Q: The target is aminoglycoside N(6')-acetyltransferase type 1.

Target sequence: MRLRPATPDDLDLLRYWDEQPHVIASDPNDDWAWGVELARSPSWRELLVAEEDGRPVGFLQIIDPRLEESHYWGPDVPPGLRAIDLWIGEASDLGRGLGTRMMRLALGRCFADPSVTAVLVDPLASNARAHRFYERLGFRAVERRRFGDDDCVVYRLDRADAPWQPPLRTPSAGDPGLCD

Starting minibinder: GNPFFFRDLTPEERAERRRERLIRVIRRVVDDEELQAAFLRALDAAPPEERVAIFARFAGVEGSAW

Co-folded model of the target and the binder:
């Protein structure tokens, strides 16, 4: 699996995925403005497509919530945070561990920047599957919060608690510096 | 939730676009006219924060989204 930038060539695909029932149920936001936003490259955001063997399987957004233009996370966001949204495009691709692999790649991308200390996600409070998914990945619920009409639970993952920190690559016991 | 959408829209305009999208999808995925009408009535009667849960229940997507 790899993450690549979403481009204007993905417009029809992302519009199609946005209207899938399982995508709507996990992400109730109704207009990503793909035609406008795929043509933009603001420094505070990555729009990404996850590919498996060259086939698109899902979407991710990574933002700096302090710099994001709408101030969705509020005006007083501390430094060192990223926020992630993700979904799998096809219902037939669900239940295959693809979401876990996508999130592991996204978190590796976030924590590659040494200034990033934690990642936020905001699933709907009603989305028990998203809660179990993030909890299995080591996220902790920190707040119940309303974002417009959406009643959400904010989850946080601190860098130190990330369970996909690479283990020691070598069988040699004398090389602890390879873990980061 | 998605932090990026409708940044230039009022809360009312966002709610209406969300409602229109849910209606369009229900009409596409529900073949039974009586059941479709029941879903649309339940959606219209619900407060905005409950609409997605109602949709997920009737669309049969209480499976894994991941």

A: The structures are computed rather than measured, so every effect on binding is a prediction.

Q: What do the binder substitutions L22P and F55Q do?

A: Computed binding goes down sharply, and the candidate has no reliable pose. F55 in binder helix 4 had rested on target P21 and I24, a nonpolar patch that probably suits glutamine poorly. L22 only grazed target I24, but proline could disrupt helix 2. The starting design remains the template.

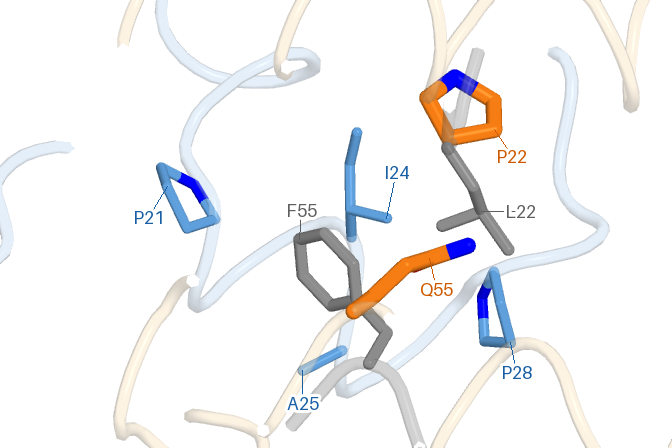
F55Q and L22P near target P21, I24, A25 and P28, with old side chains gray, new ones orange and target residues blue. Here and below, any dashes link polar atoms that lie close in one sampled model; the text counts only contacts that most of the models share.

Q: What about V25Y with A56Y?

A: This candidate comes out far behind in the prediction, with its placement uncertain. In the template, V25 in helix 2 lies against target I24, and A56 in helix 4 brushes target A25. Tyrosine may be too bulky for either spot.

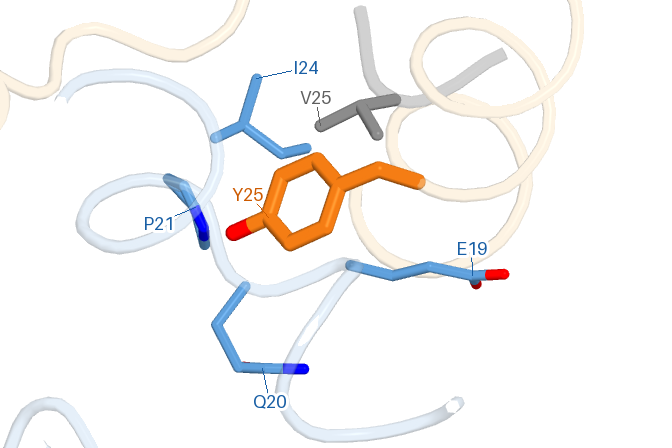
V25Y beside target E19, Q20, P21 and I24.

Q: And P3W with V61Y?

A: Predicted binding is reduced. The binder's helix 1 residue P3 had met target Y72, and its loop residue V61 target P21 and H22. Larger rings may crowd these sites, though there is no dependable pose to show it.

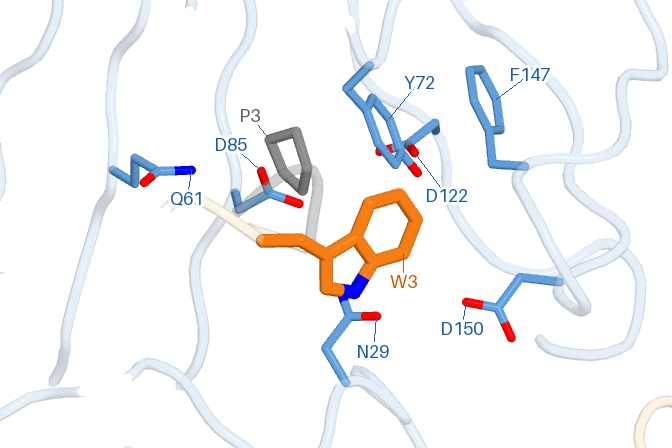
P3W, laid onto the template's pose, near target N29, Y72, D85 and F147.

Q: How does R7Y with A65L fare?

A: The pair is predicted to destabilize the complex, and no clear pose emerges. Tyrosine cannot keep the salt bridge from R7 in helix 1 to target E69. Leucine may fit poorly where the binder's loop residue A65 lightly touched target H22, S26, I88 and L94.

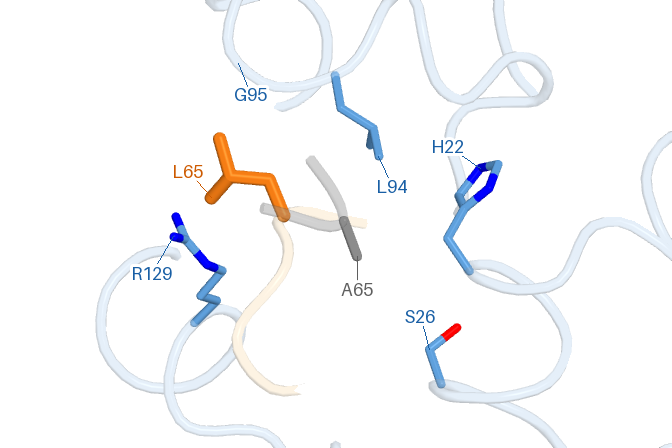
A65L among target H22, S26, L94 and R129.

Q: What happens with F4M and R28K?

A: Computed binding goes up greatly. In helix 1, F4 lay against target E37, whereas M4 reaches target W44 and E69, perhaps because a flexible chain fits there better than a ring. In helix 2, K28 keeps the salt bridge to target E19 without arginine's hydrogen bond to its backbone. Binder V29 also gains target P21, and binder R7 is no longer near the like charge of target R40. Neither substitution can be credited alone, and both enter the template.

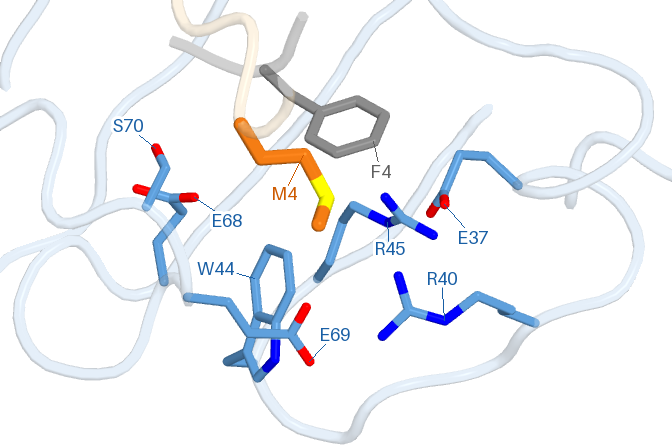
F4M with target E37, R40, W44 and E69.

Q: What do F5S and G63S do to that template?

A: Predicted binding is greatly reduced. F5 in helix 1 leaned on target E37, while the small S5 hardly reaches target D31. In the binder's loop, S63 gains target N127, but binder V29, P48 and V52 lose target P21, D149 and L124, respectively. The lost packing probably outweighs the gain.

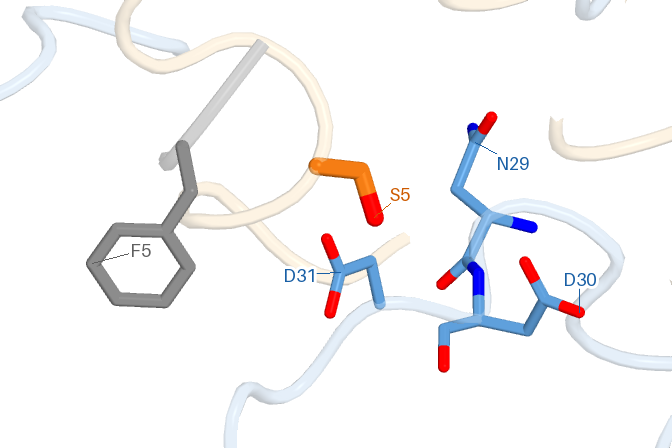
F5S near target N29, D30 and D31, with the old binder laid onto the new pose.

Q: What about A59I and A65V?

A: They come out far behind in the prediction. I59 in helix 4 sits more fully against target P21, but binder V29 loses that contact. In the loop, A65 had rested on target R129, whereas V65 only skims target I88. The branched side chains may displace useful packing.

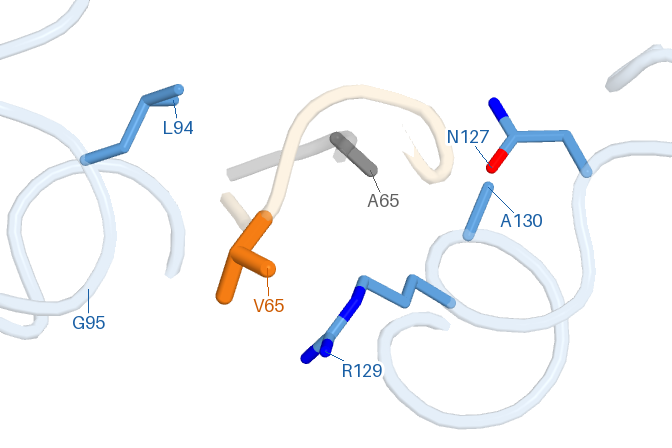
A65V beside target L94, G95, R129 and A130.

Q: And G1R with R21K?

A: Predicted binding is essentially unchanged. At the binder's N-terminus, G1's backbone hydrogen-bonded to target D85 and D122, and R1 forms salt bridges with both. In helix 2, K21 retains target I24 but lacks arginine's salt bridge to target D30. These effects may cancel, and the template stays.

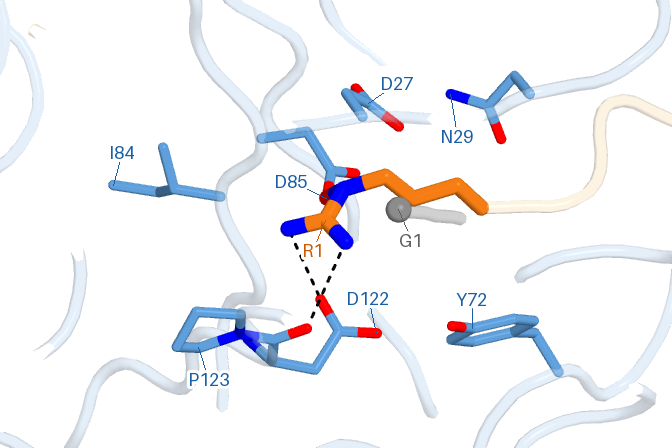
G1R near target Y72, D85 and D122.

Q: How about G1V with V52W?

A: Computed binding goes down steeply, with no trustworthy pose. V52 in helix 4 nestled among target A25, P28 and L124, where tryptophan is probably too large. Valine could also hinder the binder terminus from hydrogen-bonding to target D85 and D122, without offering arginine's charge in exchange.

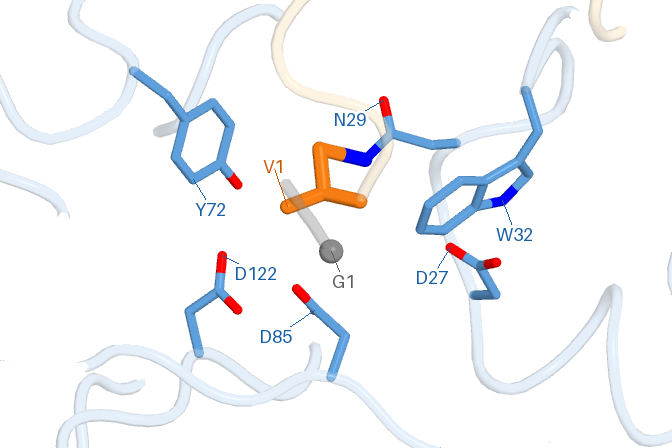
G1V near target W32, Y72, D85 and D122.

Q: What comes of M4A and R18H?

A: The candidate comes out behind in the prediction. Binder A4 touches target E37 in place of W44 and E69. In helix 2, H18 keeps target P28 but loses arginine's salt bridges to target D30 and D150, as expected of a shorter, mostly neutral side chain. Either loss could matter.

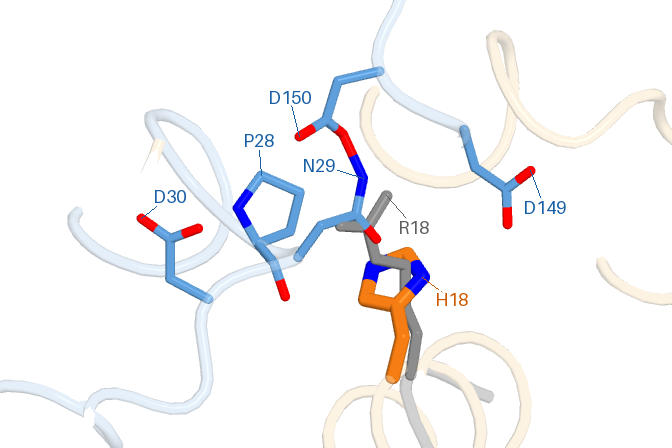
R18H with target P28, D30 and D150.

Q: And N2R with R21W?

A: Computed binding holds about level, and neither is adopted. The binder's loop residue N2 made only glancing contacts, while R2 pairs with target E37. Binder W21 trades hydrogen bonds and a salt bridge for broader packing across target I24, P28, N29 and D30, possibly an even exchange.

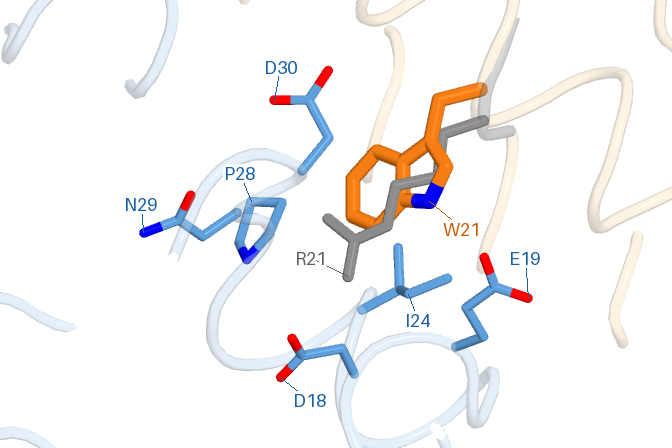
R21W beside target I24, P28, N29 and D30.

Q: What about N2S with W66H?

A: They come out about even in the prediction, so the template stands. At the binder's C-terminus, the smaller H66 keeps target G99 and F133 but gives up S26, L86 and A130. Binder S2 may compensate by hydrogen-bonding to target N29 and touching target W32.

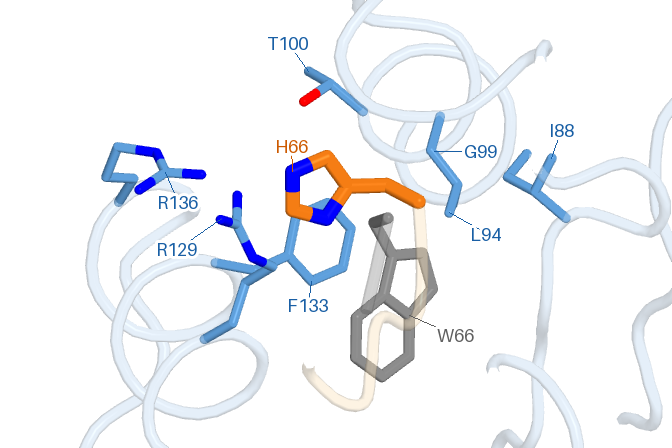
W66H among target I88, G99, R129 and F133.

Q: How do F5L and F55V fare?

A: They are predicted to destabilize the complex severely, leaving the pose unresolved. Binder F5 had contacted target E37, and binder F55 covered target P21 and I24. Both replacements are still hydrophobic, suggesting that ring size or shape matters in at least one place.

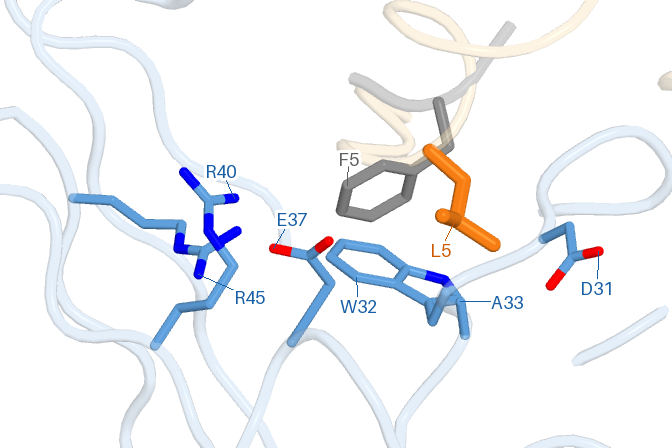
F5L near target D31, W32, E37 and R40.

Q: What happens with R21K and E62D?

A: Predicted binding is improved, and both join the template. The binder's loop residue E62 had no steady partner, but the shorter D62 lies against target R129 and forms a salt bridge. Binder K21 still touches target I24 and D30, without the salt bridge. Since R21K made little difference alongside G1R, D62 is the likelier contributor, though no candidate isolates it.

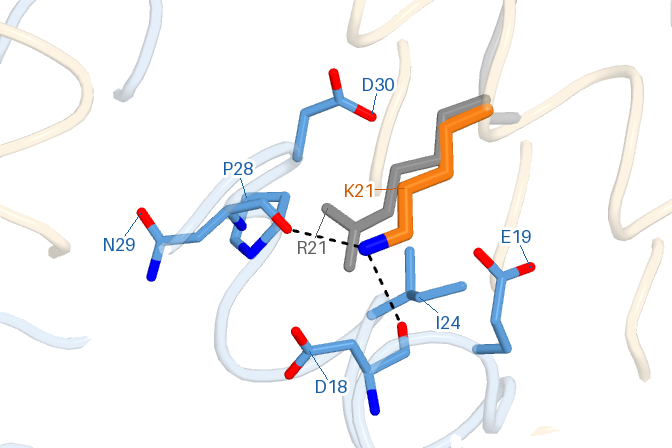
R21K with target D18, I24 and D30.

Q: And R7N with D62A?

A: Computed binding goes down. Binder R7 had salt bridges to target E37 and E69, despite again lying near target R40, while N7 merely brushes target D31. Binder A62 still touches target R129 but cannot pair with its charge. Losing charge pairing at either site is a plausible cause.

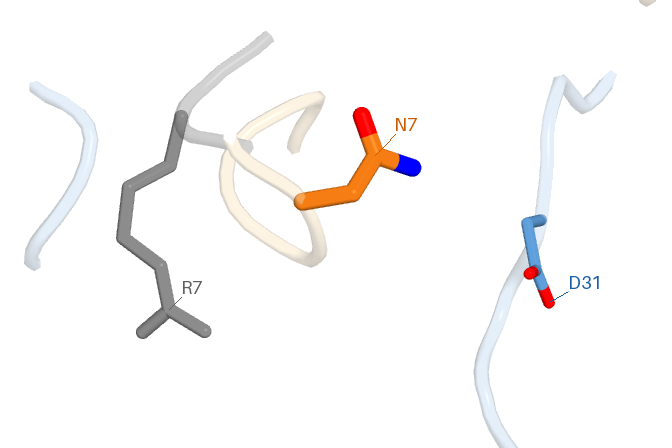
R7N near target D31, with the old binder laid onto the new pose.

Q: What do G1R and P3G do?

A: Predicted binding is about unchanged, and the template is kept. Binder R1 hydrogen-bonds to target Y72 and forms a salt bridge with target D122, replacing glycine's backbone bonds. That may offset binder G3 losing proline's contacts with target E68, S70 and Y72.

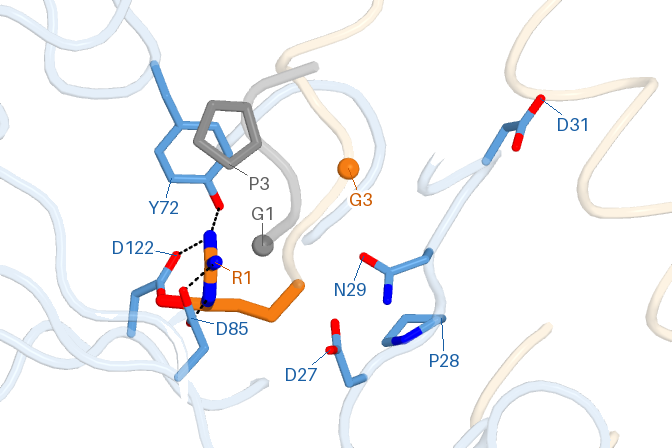
G1R and P3G near target D31, Y72, D85 and D122.

Q: How about R17K with E49R?

A: The candidate comes out roughly level in the prediction and is not carried forward. R17 in helix 2 had a salt bridge to target D31, and E49 in helix 4 had one to target R146. Their replacements scarcely touch the target, so the contacts do not readily explain the outcome.

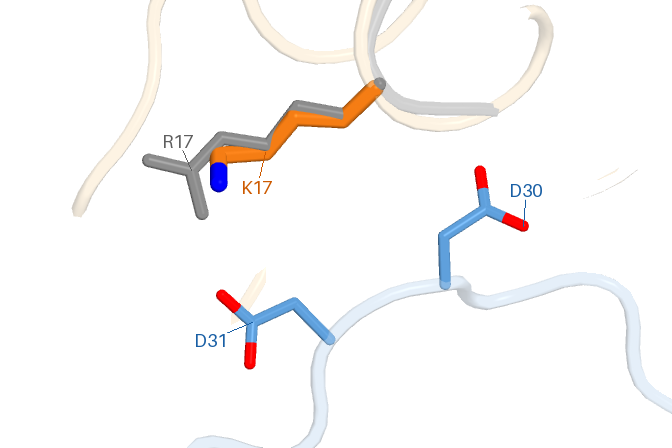
R17K beside target D30 and D31.

Q: And P3W with V29I?

A: Computed binding goes down markedly, and the binder cannot be placed reliably. Its P3 had fitted against target E68 and Y72, while V29 in helix 2 just grazed target P21. Both candidates containing P3W fall behind and the one containing P3G does not, which suggests crowding, although V29I may contribute.

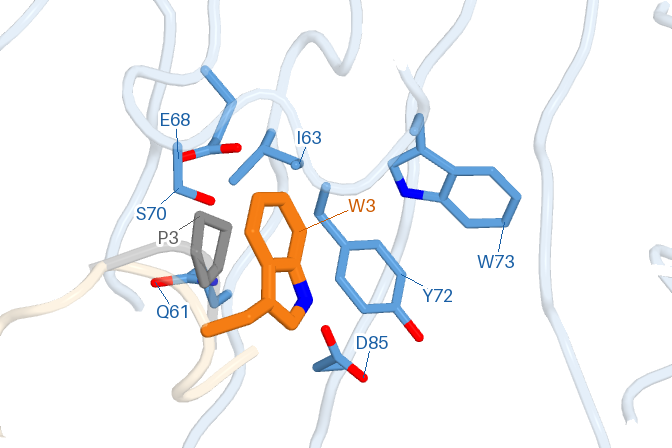
P3W among target E68, S70, Y72 and W73.

Q: Which design is best overall?

A: The template carrying F4M, R21K, R28K and E62D. It comes out far ahead of the start in the prediction, with a confidently modelled interface.

Its sequence: GNPMFFRDLTPEERAERRREKLIRVIRKVVDDEELQAAFLRALDAAPPEERVAIFARFAGVDGSAW

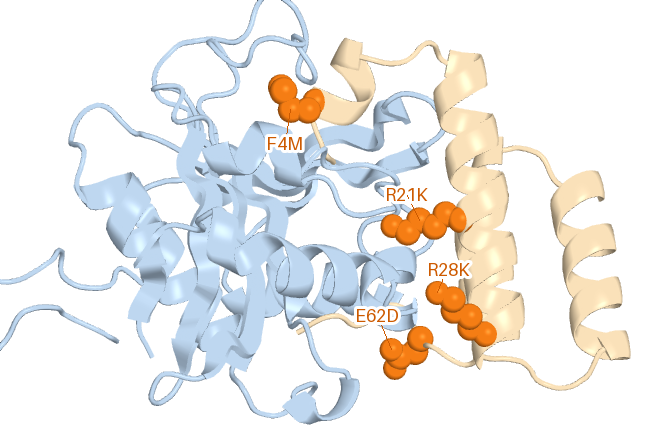
The final complex, with the target pale blue, the binder pale orange and side chains that differ from the start as orange spheres.

Q: What does this target want from a binder?

A: The predictions favor close hydrophobic packing flanked by matching charges, though paired substitutions make each position's role an inference. Binder V25, V52, F55 and V61 cover the target surface around P21, I24, A25 and P28, which appears to suit compact valines and an aromatic ring at 55. Helix 1 does best with a small residue at 3, flexible methionine at 4 and phenylalanine at 5.

Positive side chains at binder 7, 18, 24 and 28 meet the target's acidic E37, E69, D150 and E19, while aspartate at binder 62 meets target R129. Binder positions 2, 17, 21, 49 and 66 seem more forgiving.

The predictions argue against proline at binder 22, added bulk at 3, 25, 52, 56, 59, 61 or 65, smaller replacements for F5 or F55, and removing the charges at 7, 18 or 62.